Designing a nanobody against a Leptolyngbya DUF2605 protein

The surface this nanobody covers is helical, mixing aromatic and aliphatic side chains with polar ones. It belongs to a DUF2605 domain-containing protein from an unclassified Leptolyngbya. Nobody has measured binding here: every structure and outcome is a computed prediction.

Target: MAVMFFPEPSNVPEQPLVQTILEPLLDNFQYWFNEATVLLTAPESNCLDVDNRRTLIERIRVAEKEVATVRVLLAATDGQAGIEPLMVRDWHHLVAQYWQVARQVRQTNYSIQPGDDST

Starting nanobody: QVQLVESGGGSVQAGGSLRLSCAASGSTSSINAMAWFRQAPGKGREGVAVIEHDTHYADAVKGRFTISQDNAKNTLYLQMNSLKPEDTAMYYCAAAFLFLRPQDVFKPELYQYWGQGTQVTVSS

The two are predicted to dock like this:
């Protein structure tokens, strides 16, 4: 089940809002891309289709490089550099895809998860 | 712009229940998280419950409160059961553009849109 805040995760954020929160936005995407890399390279993700997992890892690695590039541009321009809203949309889409995969991995491993630690 | 309007507040005896609603309108497709905060007199706003890809609850309300949403009606709900006098506060609906990290979900400064609040009063 997808627990999306509103029906579609494909929103394109407003340009003035994106610029106002750009640094926190980059921090949040970097966090989620790191979480995704950890999950997708961990043994519990072996339950996923091999091609889909490999494709998602590569897309996330590309997105991490894009985030790093935007940070460098912000530093070089004293915060004057902007970002295209469509890039943010693509990053949102990628995080949403990761959340769907993480849910799938949790459900699969919950059924076979060793040692339910209820302490 | 996003507009948030809360309703459902009121007075109730301890042990009772209330259901808060928050109707969202405007550019709602840009919202990635919604939350309930509350504020008792003389205190800061504290997080109660957040919904994004998962749900998060403050420890004080776990097992008693349930956050949910109706995407067809752009409405956020807070079902509040087993109410206690310490739950007395002004309850606010909030929305964020950001993909919030779990450690940030209860930080009010990261929410861009706020409702006017609805008062909940729980008497002994």
């Amino acid at each position: 089940m997808a627990v999306m805040f509103f029906p579609e995760p494909s929103n394109v954020p407003e340009q003035p809002l994106v610029q106002t929160i750009l640094e926190p936005l980059l921090d949040n995407f970097q966090y989620w891309f790191n979480e995704a890399t950890v999950l997708l390279t961990a043994p519990e993700s072996n339950c996923l289709d091999v091609d889909n997992r490999r494709t998602l890892i590569e897309r996330i690695r590309v997105a991490e490089k894009e985030v790093a590039t935007v940070r460098v541009l912000l530093a070089a321009t004293d915060g004057q550099a902007g970002i295209e809203p469509l890039m943010v949309r693509d990053w949102h889409h990628l995080v949403a895809q990761y959340w769907q995969v993480a849910r799938q991995v949790r459900q699969t491993n919950y059924s076979i998860q060793p040692g339910d630690d209820s302490t | 712009q996003v507009q948030l309007v809360e309703s459902g507040g009121g007075s109730v005896q301890a042990g009772g229940s209330l259901r808060l609603s928050c109707a969202a309108s405007g550019s709602t497709s840009s919202i990635n998280a919604m939350a309930w905060f509350r504020q008792a007199p003389g205190k800061g706003r504290e997080g109660v419950a957040v919904i994004e890809h998962d749900t998060h609850y403050a420890d004080a309300v776990k097992g008693r409160f349930t956050i949910s949403q109706d995407n067809a009606k752009n409405t956020l709900y807070l079902q509040m059961n087993s109410l206690k006098p310490e739950d007395t506060a002004m309850y606010y609906c909030a929305a964020a553009f950001l993909f919030l990290r779990p450690q940030d979900v209860f930080k009010p400064e990261l929410y861009q849109y706020w409702g006017q609040g609805t008062q909940v009063t729980v008497s002994s």

Numbering runs sequentially along each chain, not by an antibody scheme. The binder's recognition loops are CDR1, CDR2 and CDR3. Each design edits the running best, initially the starting nanobody.

1. Q: In CDR3, F99 lies against target W32, H92, V95 and W99, and R101 against target N28 and Y31. Do F to P at position 99 and R to K at position 101 leave binding intact? A: Yes, predicted binding is essentially untouched, and the start remains the running best. The binder shifts, P99 trades target W32 for F29, and K101 keeps arginine's partners. Gains and losses may cancel.

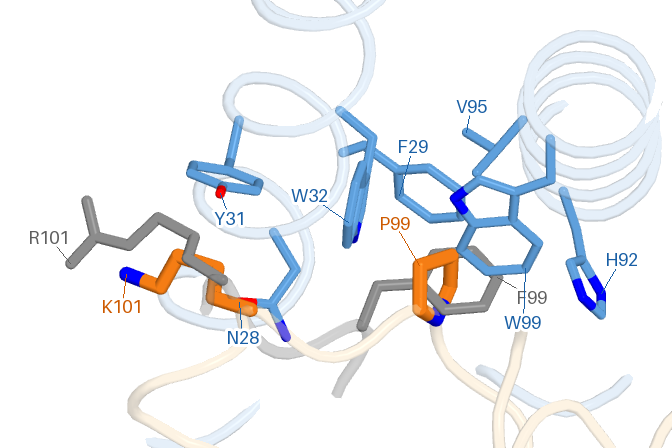
F to P at position 99 and R to K at position 101 (old side chains gray, new orange), with target residues including F29, Y31 and W32 in blue. Here and below, any dashes link polar atoms that lie close in one sampled model; the text goes by what most predictions agree on, which may be fewer bonds.

2. Q: E52 in CDR2 grazes target W99, while binder R101 rests on target N28 and Y31. Which way do E to G at position 52 and R to K at position 101 shift affinity? A: Upward; predicted affinity rises, and both edits carry forward. The binder resettles, hydrogen bonding to target N28 through the backbone at 101 instead of 99, and binder N32 loses its bond to target H92. Removing the glutamate may make room, though neither edit is tested alone.

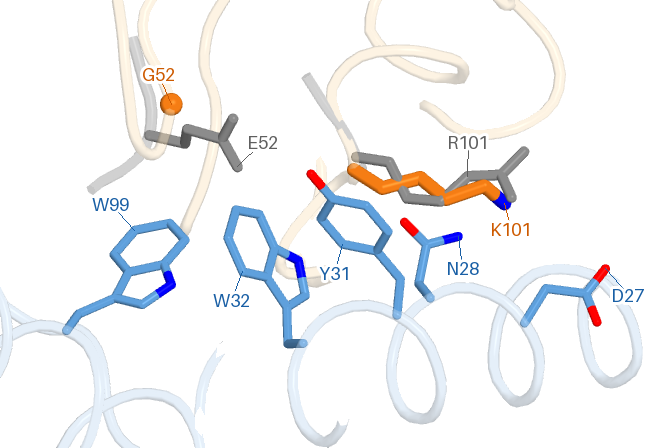
E to G at position 52 and R to K at position 101, near target N28, Y31 and W99.

3. Q: N32 in CDR1 brushes target H92 and W99, and binder K101 contacts target N28 and Y31. With N to F at position 32 and K to R at position 101, how would the binder fare? A: It is predicted to fare far worse than the running best. No reliable placement emerges, so contacts cannot explain the loss.

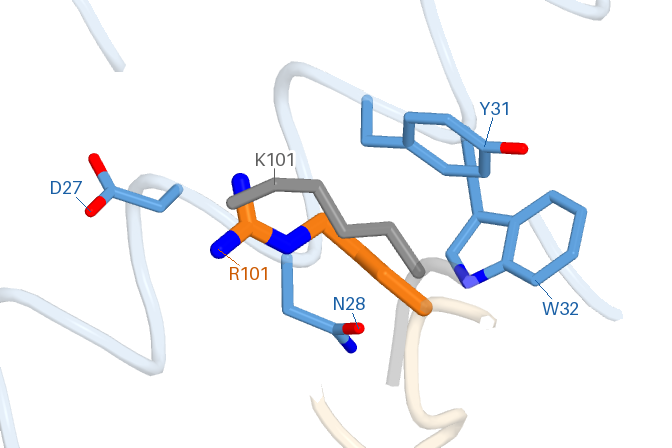
K to R at position 101, near target N28 and Y31.

4. Q: Binder N32 skims target H92 and W99, F97 in CDR3 meets target F5 and I21, and F99 covers target H92, V95, A96 and W99. True or false: N to L at position 32, F to D at position 97 and F to P at position 99 weaken binding. A: False; modelled binding strengthens, and this becomes the running best. L32 packs against target H92, A96 and W99, with backbone hydrogen bonds joining D97 to target H92 and P99 to target N28 and W32. The binder also shifts, letting CDR2 bond to target Y98 and R103. The three edits together probably seat the loops better.

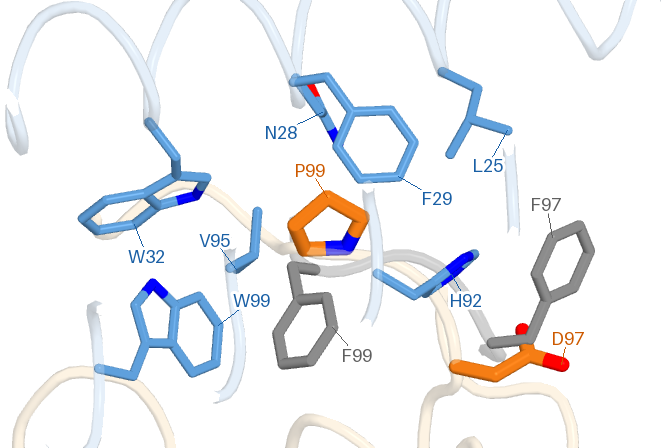
F to D at position 97 and F to P at position 99, near target N28, W32 and H92.

5. Q: In CDR3, D97 has a backbone bond to target H92, and P102 sits against target Y31 and W32. Will a design with D to E at position 97 and P to I at position 102 bind worse? A: No, about equally in the prediction, so the running best stands. E97 keeps the bond, while I102 makes no lasting contact. The proline's contacts therefore seem dispensable here.

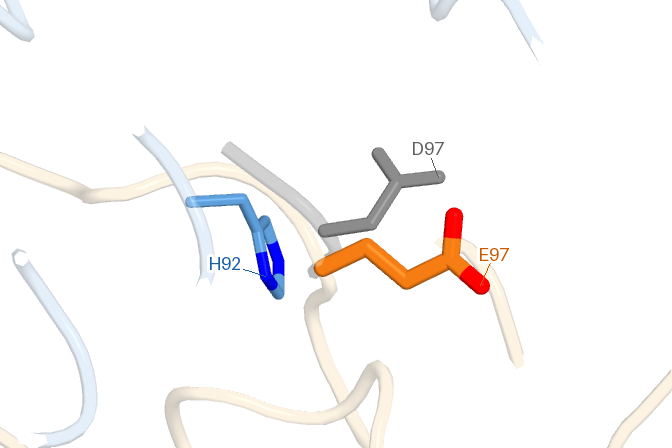
D to E at position 97, beside target H92.

6. Q: In CDR1, S30 grazes target H92 and L32 covers target H92, A96 and W99; in CDR2, D54 forms a salt bridge with target R106. Do S to R at position 30, L to I at position 32 and D to G at position 54 leave binding intact? A: No, they severely impair predicted binding. The complex is too uncertain to read. Glycine cannot form the salt bridge, but any of the three edits could be responsible.

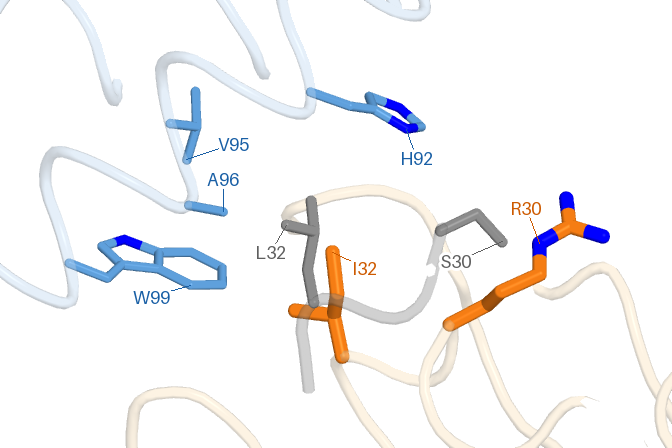
S to R at position 30 and L to I at position 32, near target H92, A96 and W99.

7. Q: Binder S30 lightly touches target H92, and P99 nestles among target N28, F29, W32 and W99. In which direction do S to R at position 30 and P to I at position 99 move affinity? A: Downward; computed affinity drops sharply. R30 finds no stable partner. I99 packs widely but lacks the backbone bond to target W32, and the shifted binder loses L32's contacts with target A96 and W99 and G52's bond to target R103. Local packing apparently cannot make up for displacing other loops.

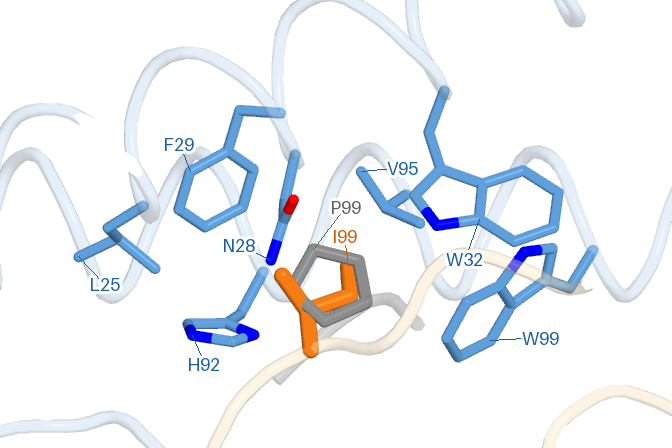
P to I at position 99, among target N28, F29, W32 and W99.

8. Q: H53 in CDR2 contacts target W32, Y98, W99, A102 and R106, while binder D97 and P99 make backbone bonds, to target H92 and to N28 and W32 respectively. Were the binder to carry H to Y at position 53, D to S at position 97 and P to R at position 99, how would it fare? A: Far worse than the running best, by prediction. No dependable arrangement appears, so crowding by the larger tyrosine and arginine is only a guess.

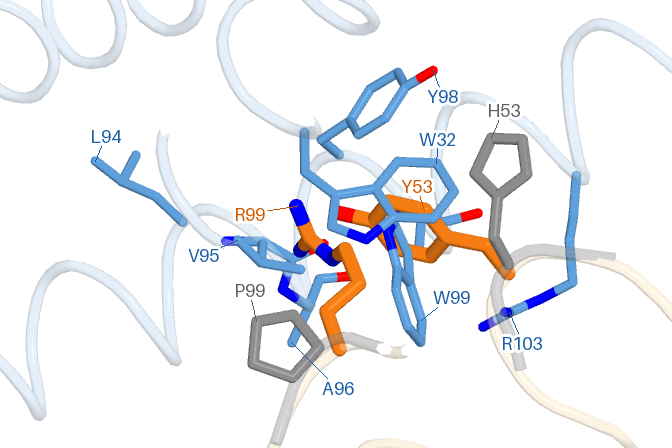
H to Y at position 53 and P to R at position 99, overlaid on the earlier design's pose near target W32, Y98 and W99.

9. Q: Binder G52 has a backbone bond to target R103, L98 in CDR3 brushes target L25, and P102 meets target Y31 and W32. True or false: G to Q at position 52, L to R at position 98 and P to E at position 102 weaken binding. A: True; predicted binding is much weaker. Q52 reaches target W99 but loses the R103 bond, R98 lies on target L25, and E102 retains only target W32. Bulk at 52 and charges beside nonpolar groups may both hurt.

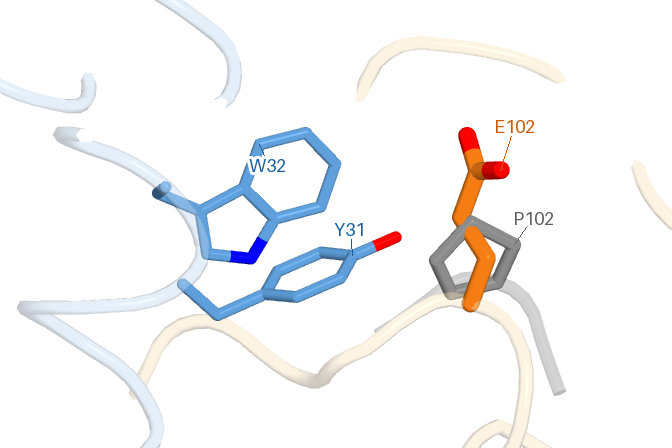
P to E at position 102, beside target Y31 and W32.

10. Q: Binder S30 and L98 make only glancing contact with target H92 and L25, respectively. Is a design with S to M at position 30 and L to Y at position 98 going to bind worse? A: No, it is expected to bind better, and it becomes the running best. M30 gains a backbone bond to target H92, and binder Y98 lies against target L25 and N28. P99 picks up target L25 but stops packing against W32 and W99. The broad ring plausibly fills this patch better, though methionine may share the credit.

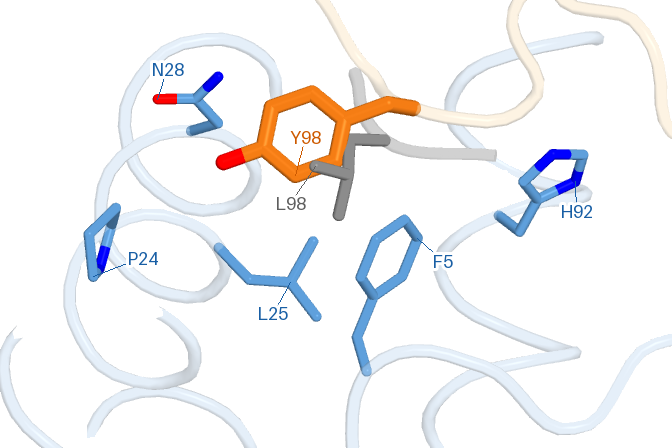
L to Y at position 98, near target P24, L25 and N28.

11. Q: P108 and E109 in CDR3 have no lasting contact with the target. Do P to E at position 108 and E to A at position 109 leave binding intact? A: No, they impair modelled binding. Neither new residue engages the target, yet binder D54 loses its salt bridge to target R106. The effect is presumably indirect, perhaps through loop shape.

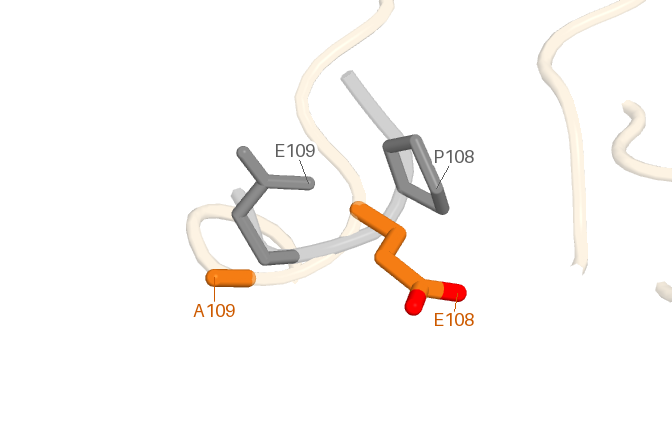
P to E at position 108 and E to A at position 109, with no target residue close enough to draw.

12. Q: Binder M30 has a backbone bond to target H92, while P99 touches target L25 and F29 and bonds to N28 and W32. Which way do M to S at position 30 and P to F at position 99 shift affinity? A: Downward; predicted affinity falls steeply. S30 loses steady contact. F99 keeps both backbone bonds but leaves target L25 and F29 for W32, H92, V95, A96 and W99. Proline's compact, rigid ring may matter more than broad contact, although serine could contribute to the loss.

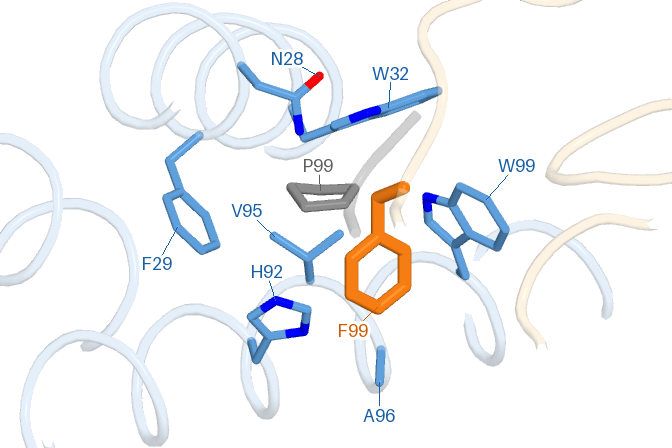
P to F at position 99, among target W32, H92, V95 and W99.

13. Q: Binder D54 pairs with target R106, and binder Y98 rests on target L25 and N28. With D to L at position 54 and Y to H at position 98, how would the binder compare with the running best? A: Its computed binding is far worse. L54 touches target R106 without a salt bridge, and H98 keeps only target L25. The binder moves, and CDR2 loses its hydrogen bonds to target Y98 and R103. Lost charge pairing and a smaller ring are both plausible causes.

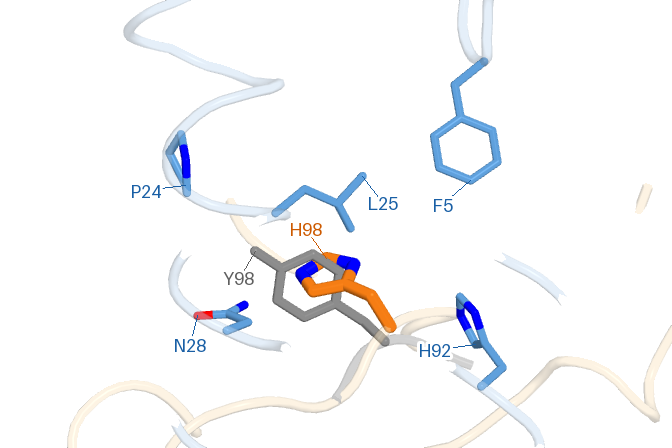
Y to H at position 98, near target L25 and N28.

14. Q: Binder G52 has a backbone bond to target R103, and P102 leans on target Y31 and W32. True or false: G to L at position 52 and P to A at position 102 make a weaker binder. A: True; it is predicted to be much weaker. L52 keeps the bond and adds packing against target W32 and W99, while A102 just grazes target Y31. However, H53 loses its hydrogen bond to target Y98, and D54 its salt bridge. As with glutamine, a side chain at 52 may disturb its neighbours, though both designs also alter position 102.

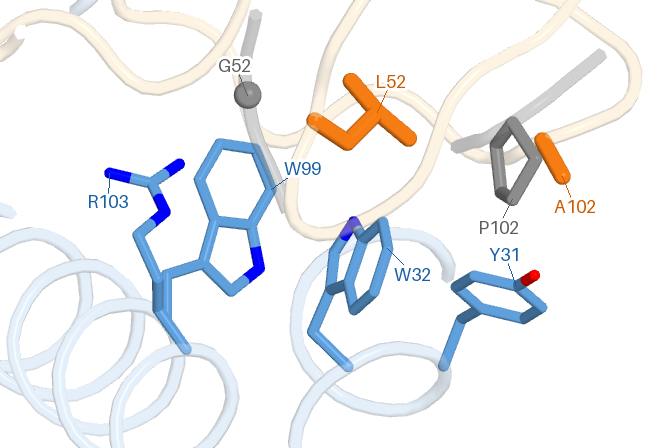
G to L at position 52 and P to A at position 102, near target Y31, W32, W99 and R103.

15. Q: Binder M30 makes a backbone bond to target H92, and K101 lies along target N28 and Y31. Will a design with M to S at position 30 and K to R at position 101 bind worse? A: Yes, predicted binding is worse, and the running best stands. S30 and R101 keep the same interactions, so the contacts leave this result unexplained.

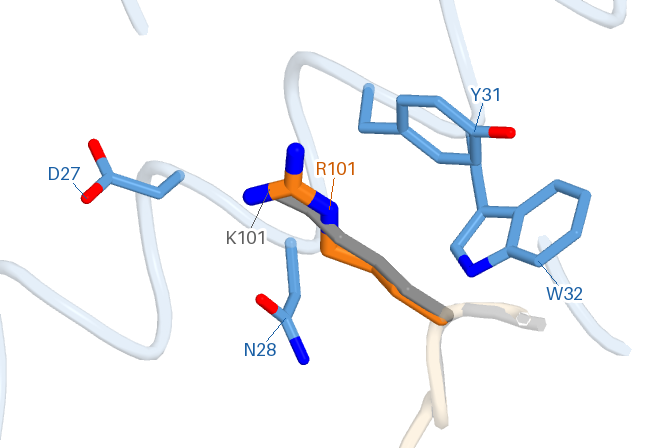
K to R at position 101, beside target D27, N28, Y31 and W32.

The best overall is design 10, predicted to bind far better than the start. Its edits leave it with M30, L32, G52, D97, Y98, P99 and K101.

Final nanobody: QVQLVESGGGSVQAGGSLRLSCAASGSTSMILAMAWFRQAPGKGREGVAVIGHDTHYADAVKGRFTISQDNAKNTLYLQMNSLKPEDTAMYYCAAADYPLKPQDVFKPELYQYWGQGTQVTVSS

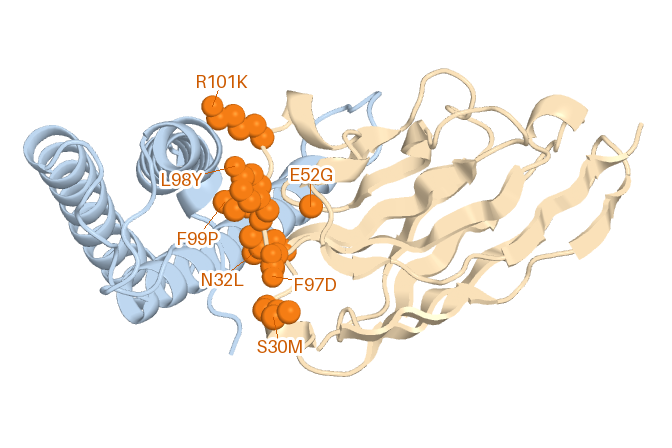
The final complex, with the target pale blue, the binder pale orange and side chains that differ from the start as orange spheres.

The predictions favor a binder that engages this target with all three loops, although edits come in groups and each preference is an inference. In CDR1, they favor leucine at 32 against target H92, V95, A96 and W99, with methionine at 30. In CDR2, they favor glycine at 52 bonded to target R103, histidine at 53 among the target's aromatic rings, and an acidic residue at 54 facing target R106.

In CDR3, they favor tyrosine at 98 over target L25 and N28, proline at 99 with backbone bonds to target N28 and W32, and lysine at 101 beside target Y31. Position 97 accepts aspartate or glutamate, either keeping the backbone bond to target H92.

The predictions disfavor designs that add bulk at 52, remove the charge at 54, put arginine at 30 or replace P99 once the loops have settled around it. Even residues away from the interface, such as 108 and 109, call for care, and extra contacts at one position appear to be worth little when they cost interactions elsewhere.